The target is a BACON domain-containing protein from Bacteroides.

Target sequence: MTVAPSSLNFTSAADNTGKTITATTKESAVSASSTETWCKTSVSGKVVTVKVIENSGASARTATVNISTASEFGSVKVTQEGTTI

Starting minibinder sequence: SDLEDLALVRAAKTPADQKDAARILLGRMVERGFPSEEVQRTWREVMAENDPVELMRILNEILRAIQ

Folding the sequences together gives this model.
């Protein structure tokens, strides 16, 4: 299974609108999960929406969004920048 | 982290929880550059299995591979 884009970048700010990932698959729908609680996913068909809460820390943080069907697997790296003073 | 991945596998007692753990571990495989065919084959093996004992064996093999 292919996913596009294969990575997402967010600023330190919360993003409650989100950015989307589109899966190319023979199946009609996908499942998604995130490795981090600050990185939230929702799914509509083959489109995964990723939203993040604010990163008030100084360091960037990463999460992985895992996207799957019964037979296919893909993942997307999510980076959220830290807050720079 | 490696410690969080181990704890996740040890805590997964049902096939559903074990398949959830496998999603995390396969994400690690992709992150660490495992070939796509190996990732897809491993996922199909996980999804085809419903015996908790066999699923635990598969999870431990993935843990070993990603360390």
């Amino acid at each position: 299974m292919t996913v596009a884009p294969s990575s997402l970048n967010f600023t330190s700010a919360a993003d409650n609108t989100g950015k989307t990932i589109t899966a190319t698959t023979k199946e009609s729908a996908v499942s998604a999960s995130s490795t981090e609680t600050w990185c939230k996913t929702s799914v509509s068909g083959k489109v995964v929406t990723v939203k993040v809460i604010e990163n008030s820390g100084a360091s960037a943080r990463t999460a992985t969004v895992n996207i799957s069907t019964a037979s296919e697997f893909g993942s997307v790296k999510v980076t959220q920048e830290g807050t720079t003073i | 982290s490696d410690l969080e991945d181990l704890a996740l596998v040890r805590a997964a007692k049902t096939p559903a929880d074990q398949k959830d753990a496998a999603r995390i571990l396969l994400g690690r495989m992709v992150e660490r550059g495992f070939p796509s065919e190996e990732v897809q084959r491993t996922w199909r093996e996980v999804m085809a299995e419903n015996d908790p004992v066999e699923l635990m064996r598969i999870l431990n093999e993935i843990l070993r591979a990603i360390q």

All structures and binding outcomes here are computed predictions, not measurements.

## Variant 1: a shorter amide

The binder's Q40 rests against target F73 and hydrogen-bonds to its backbone. What does Q40->N do?

Prediction: The swap is predicted to strengthen binding and is carried forward. N40 keeps that bond, adds one to the backbone of target M1 and packs against target E72. Binder S36 also bonds to M1, while binder R23 gains contact with F73 and binder M47 loses target A70. The shorter amide probably fits this exposed backbone better.

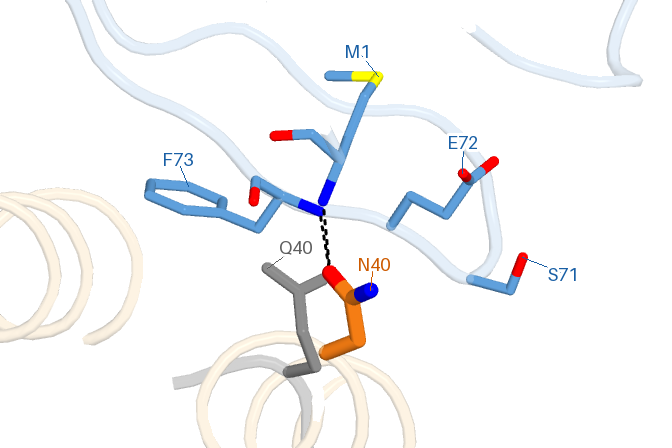
Q40->N, with the old side chain in gray, the new one in orange, and target M1, S71, E72 and F73 in blue. These views use one predicted model apiece and draw its polar contacts as dashes; only those that persist from model to model count as bonds in the text.

## Variant 2: a charge at 26

Binder L26 leans on target F73. How does L26->K fare?

Prediction: Affinity is expected to fall sharply, so the swap is dropped. No reliable bound pose emerges, perhaps because burying a charge beside the hydrophobic ring is costly.

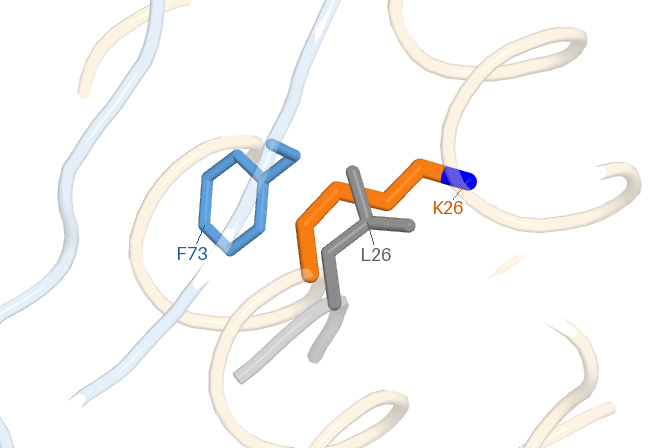
L26->K beside target F73.

## Variant 3: two swaps on helix 2

Binder R23 and L26 both touch target F73. What happens with R23->I and L26->A?

Prediction: The pair is expected to enhance affinity, and this becomes the best design so far. Both residues still meet F73, and I23 also packs against target N66, though binder W43 loses its backbone bond to target E72. Compact nonpolar side chains may fit the ring better, but neither swap is isolated.

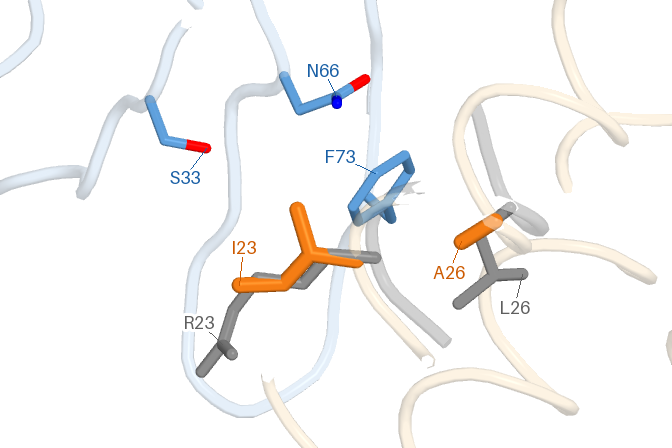
R23->I and L26->A near target S33, N66 and F73.

## Variant 4: across three helices

Binder D5 has no steady contact, A26 touches target F73, N40 bonds to target M1 and F73, and M47 now meets target A70. What about D5->L, A26->L, N40->Q and M47->R?

Prediction: A predicted loss, and none is kept. L5 stays off the target, while L26 and R47 keep the same partners. W43 regains its bond to target E72, but binder Q40 and S36 no longer bond to M1, a plausible cost.

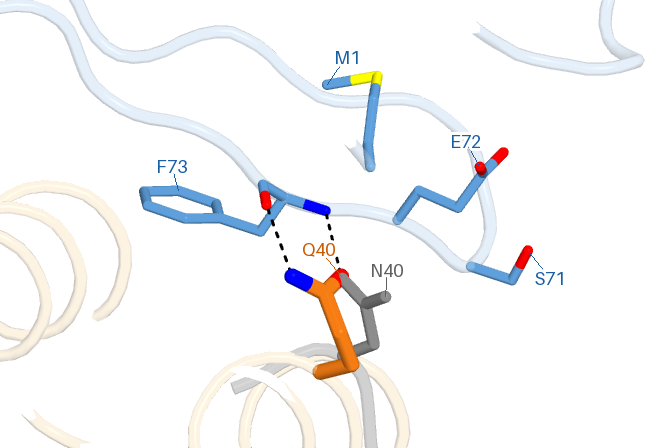
N40->Q near target M1, S71, E72 and F73.

## Variant 5: two leucines

Binder I23 contacts target N66 and F73, and binder A26 contacts F73. Do I23->L and A26->L help?

Prediction: They are predicted to weaken binding and are set aside. Both leucines touch F73, but the N66 contact goes, as does S36's bond to target M1. New bonds from binder W43 and R44 to the target backbone apparently fail to compensate.

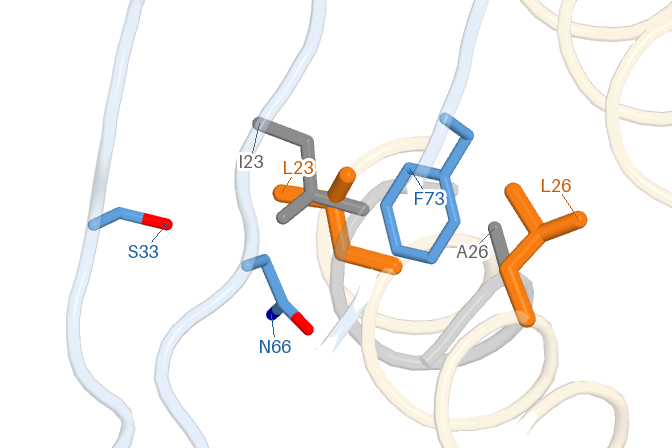
I23->L and A26->L with target S33, N66 and F73.

## Variant 6: reshaping helix 2

Binder I23, A26 and V30 all lie against target F73, while G27 only grazes target N66, F73 and S75. What comes of I23->V, A26->V, G27->S and V30->I?

Prediction: Predicted binding is about the same, and the best design so far stands. All four touch F73, V23 retains target N66, and I30 adds target G74. This face seems to tolerate modest changes in size.

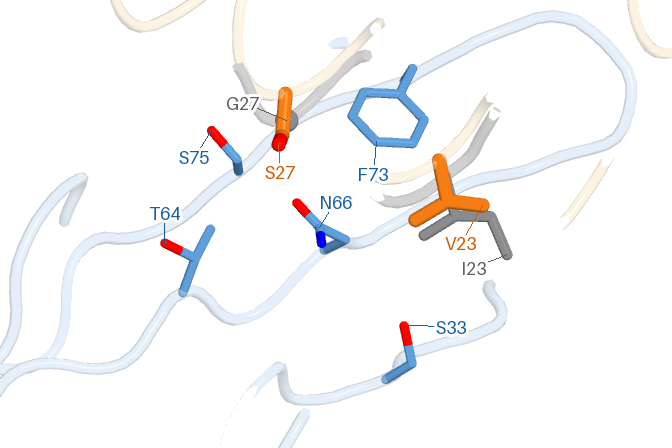
I23->V and G27->S near target S33, T64, N66, F73 and S75.

## Variant 7: moving a branch

Binder I23 sits against target N66 and F73. Does I23->L alone matter?

Prediction: It brings a large predicted loss, so I23 stays. L23 touches the same residues, leaving the result unexplained by contacts. Branching next to the backbone, shared by isoleucine and valine, may suit this spot. The milder loss alongside A26->L suggests that neighbors matter too.

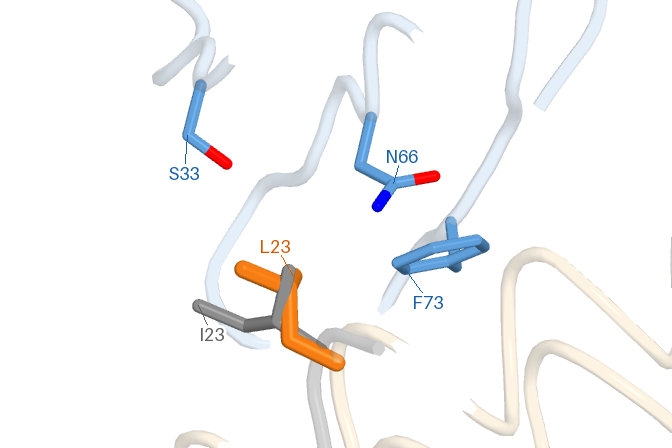
I23->L beside target S33, N66 and F73.

## Variant 8: relocating an aromatic

Binder W43 packs against target S68, S71, E72 and F73 and bonds to the backbone of target T69. Binder I23, N40 and R44 reach target N66, M1 and S71 respectively. What follows from I23->V, N40->F, W43->Q and R44->I?

Prediction: The set is expected to reduce affinity greatly and is discarded. No convincing complex forms. Losing the tryptophan ring and N40's hydrogen bonds could each contribute.

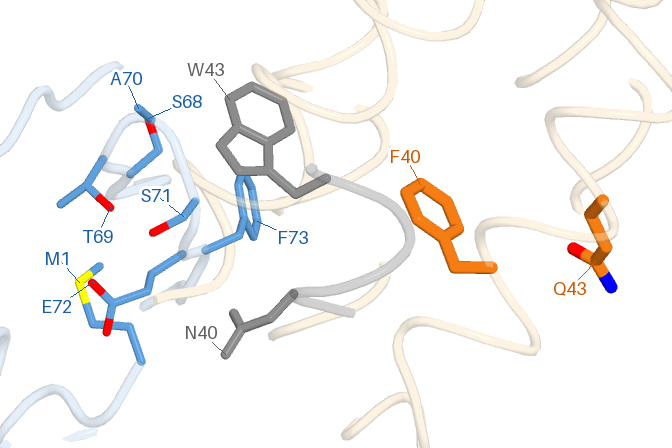
W43->Q and N40->F, laid onto the earlier design's pose, with target M1 and S68 through F73.

## Variant 9: tyrosine at 43

Binder W43 and R44 meet the target loop around S71, while binder I23 and N40 contact target F73. How do I23->M, N40->I, W43->Y and R44->N fare?

Prediction: Binding is predicted to weaken sharply, and nothing carries forward. The binder's placement is uncertain. Tyrosine may not span the loop as tryptophan does, and isoleucine's side chain cannot hydrogen-bond, but the effects cannot be separated.

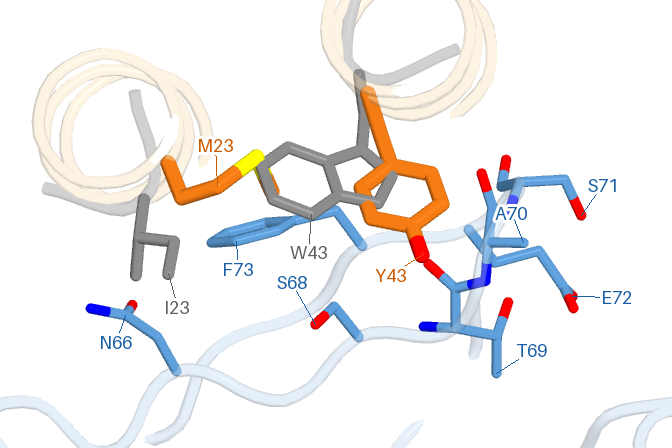
W43->Y and I23->M, laid onto the earlier design's pose, with target N66 and S68 through F73.

## Variant 10: methionine at 43

Binder W43 covers the target loop and bonds to its T69. What does W43->M do alone?

Prediction: The predicted loss is large, and W43 stays. This swap by itself leaves no dependable pose. Methionine is hydrophobic but lacks the broad ring and its NH donor, which probably anchor the loop.

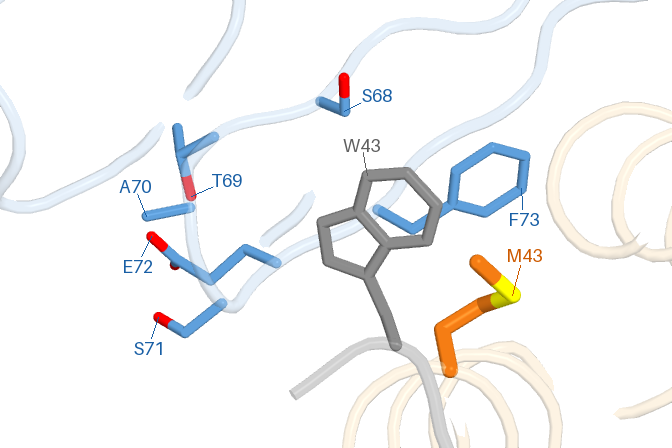
W43->M with target S68 through F73.

## Variant 11: around the target's N-terminus

Binder S36 and N40 bond to target M1, I23 touches target N66 and F73, and L6 has no lasting contact. What about L6->E, I23->M, S36->A and N40->Q?

Prediction: These swaps are expected to reduce affinity steeply and are dropped. Both M1 bonds vanish and binder M23 loses F73, which likely outweighs W43's regained bond to target E72. Binder E6 stays off the target.

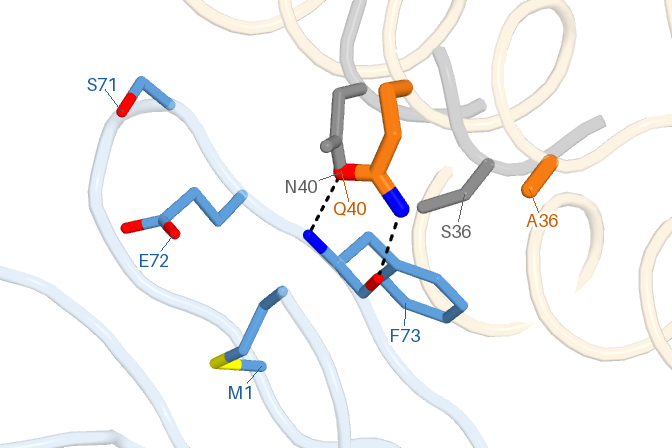
N40->Q and S36->A near target M1, S71, E72 and F73.

## Variant 12: hydroxyls and an acid

Binder I23, A26 and V30 surround target F73, and R44 touches target S71. What happens with I23->Y, A26->S, V30->S and R44->E?

Prediction: A large predicted loss rules the set out. No bound arrangement is trustworthy, possibly because the serines thin the nonpolar cover over F73 while tyrosine crowds it.

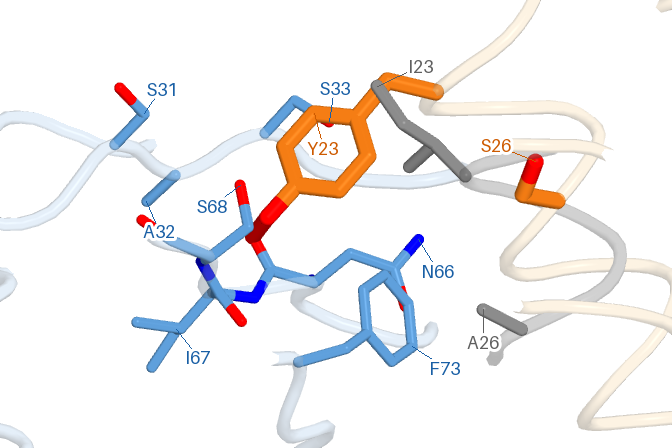
I23->Y and A26->S near target S31, A32, S33, N66, I67, S68 and F73.

## Variant 13: nonpolar at 36 and 40

Binder S36 and N40 bond to the target backbone, A26 touches target F73, and M47 meets target A70. Do A26->L, S36->F, N40->L and M47->Q help?

Prediction: They are predicted to weaken binding greatly and are not kept. The binder cannot be placed with confidence. Nonpolar side chains at 36 and 40 would leave target backbone groups without their partners, a likely contributor.

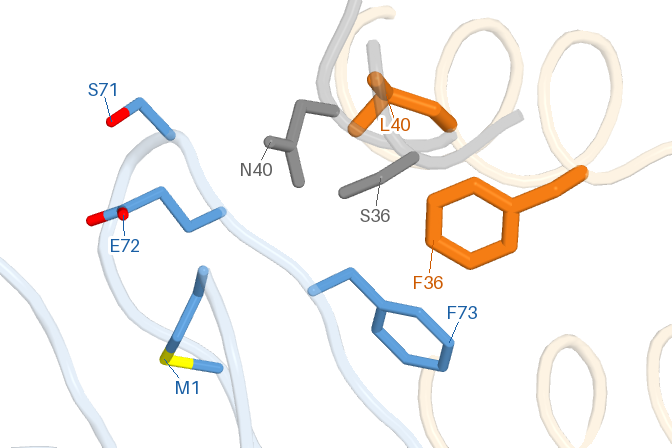
N40->L and S36->F with target M1, S71, E72 and F73.

## Variant 14: larger side chains

Binder I23, A26 and V39 pack against target F73, which binder G27 only brushes. What do I23->L, A26->F, G27->T and V39->I do?

Prediction: Expected affinity drops steeply, so the best design so far holds. Binder T27 bonds to target N66 and the other three still touch F73. However, L23 loses target N66, V30 loses target S75, and S36 loses target M1. Crowding is possible, though I23->L was already costly alone.

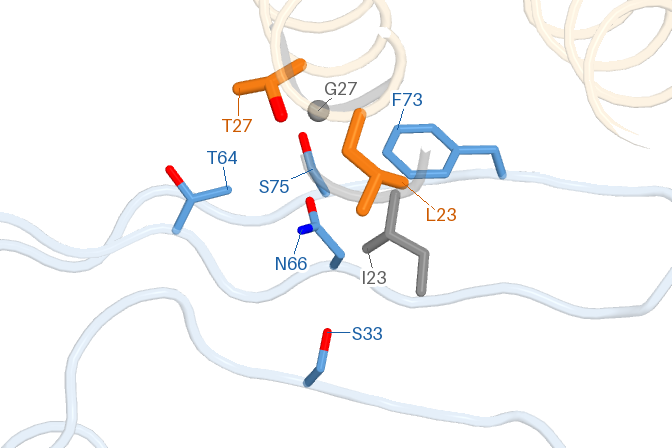
G27->T and I23->L near target S33, T64, N66, F73 and S75.

## Variant 15: lysine at 44

Binder R44 rests on target S71. Does R44->K change anything?

Prediction: Expected affinity is essentially unchanged, and the swap is not adopted here. K44 keeps the contact and W43 regains its bond to target E72. Either long, positive side chain seems to serve.

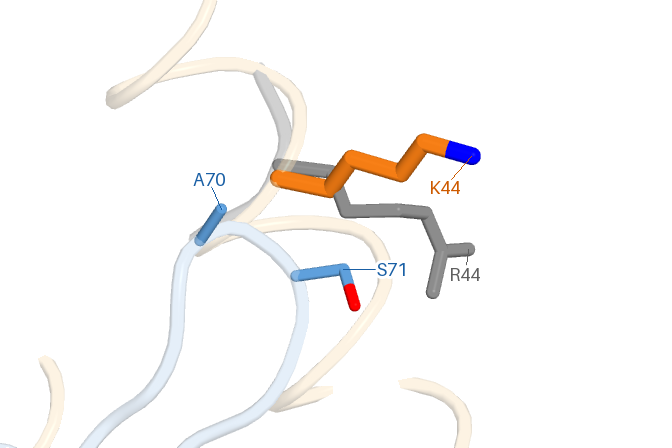
R44->K beside target A70 and S71.

## Variant 16: both contact helices

Binder G27 skims target F73, S36 bonds to target M1, V39 touches target F73, and R44 meets target S71. What comes of G27->S, S36->Q, V39->I and R44->K?

Prediction: A predicted gain makes this the best design so far. Binder Q36 packs against M1 and bonds to F73's backbone. Binder S27 and I39 contact F73 and K44 keeps S71, although V30 loses target S75. Glutamine's reach and closer packing around F73 may both help, but no single swap can take the credit.

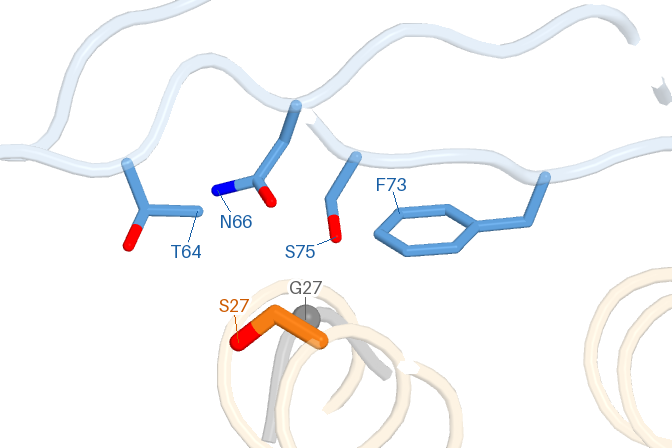
G27->S near target T64, N66, F73 and S75.

## Variant 17: positions 23 and 44

Binder I23 touches target N66 and F73, and K44 touches target S71. How do I23->L and K44->N fare?

Prediction: The pair is predicted to weaken binding sharply and is dropped. Both positions keep their partners, though binder Q36 loses target M1. The contacts explain little, but the result echoes I23->L alone.

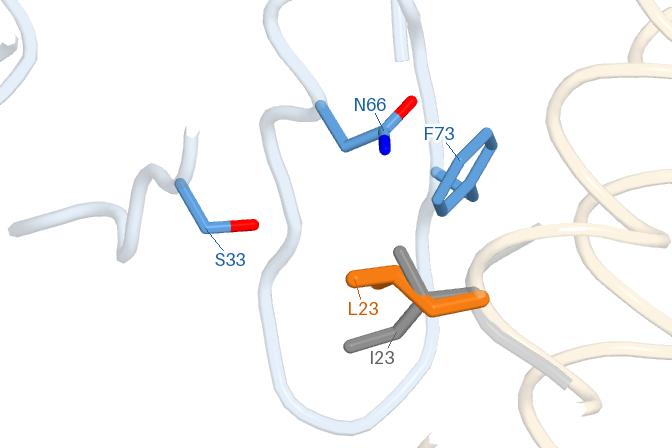
I23->L with target S33, N66 and F73.

## Variant 18: valine at 47

Binder M47 now hardly reaches target A70. What does M47->V do?

Prediction: Predicted binding holds about level, and M47 stays. V47 does pack against A70, suggesting that this contact adds little.

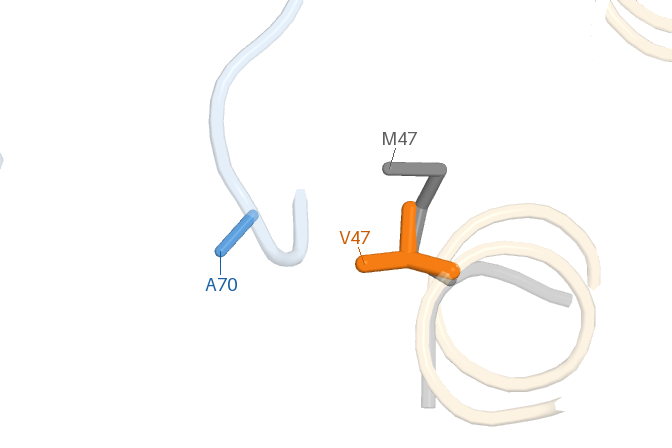
M47->V beside target A70.

## Variant 19: two different rings

Binder S27 touches target F73, and W43 spans the target loop, bonding to its T69. What about S27->F and W43->H?

Prediction: They are expected to reduce affinity greatly, and neither is kept. No clear pose emerges. Histidine may be too small to cover the loop, and phenylalanine too large for position 27.

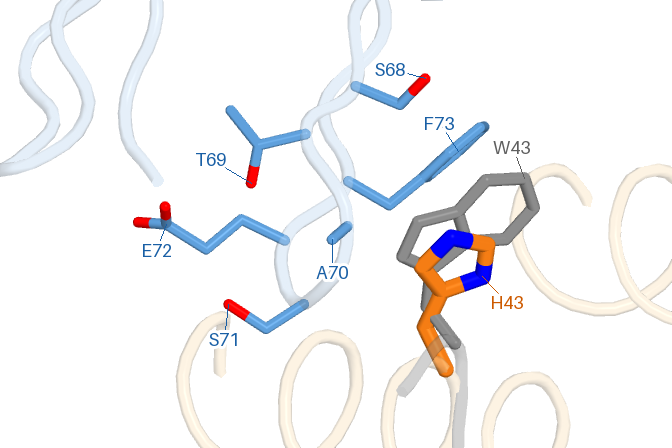
W43->H with target S68 through F73.

## What this target wants

The best design overall is variant 16, with a confidently modelled interface and a large predicted gain over the start. It carries R23->I, L26->A, G27->S, S36->Q, V39->I, Q40->N and R44->K.

Final sequence: SDLEDLALVRAAKTPADQKDAAIILASRMVERGFPQEEINRTWKEVMAENDPVELMRILNEILRAIQ

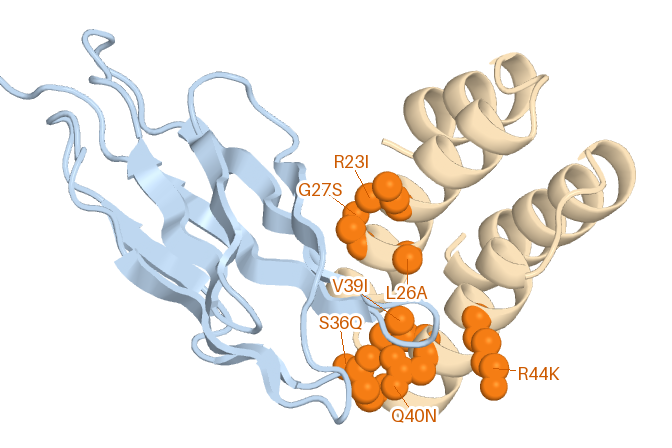
The final complex, with the target pale blue, the binder pale orange and side chains that differ from the start as orange spheres.

The predictions favor a snug, mostly nonpolar cradle for target F73, built from binder positions 23, 26, 27, 30 and 39. That means isoleucine at 23, small residues at 26 and 27, and valine or isoleucine at 30 and 39. Valine at 23 also appears tolerated.

They also favor hydrogen bonds to the target's exposed backbone: glutamine at 36 and asparagine at 40 around target M1 and F73, and tryptophan at 43 lying across the loop and bonding to target T69. Binder position 44 accepts arginine or lysine, and 47 accepts methionine or valine.

The clearest things to avoid are replacing W43, putting leucine at 23 and putting lysine at 26. Nonpolar residues at 36 or 40, and aromatics at 23, 26 or 27, also accompany large predicted losses, though they appear only in combination with other swaps.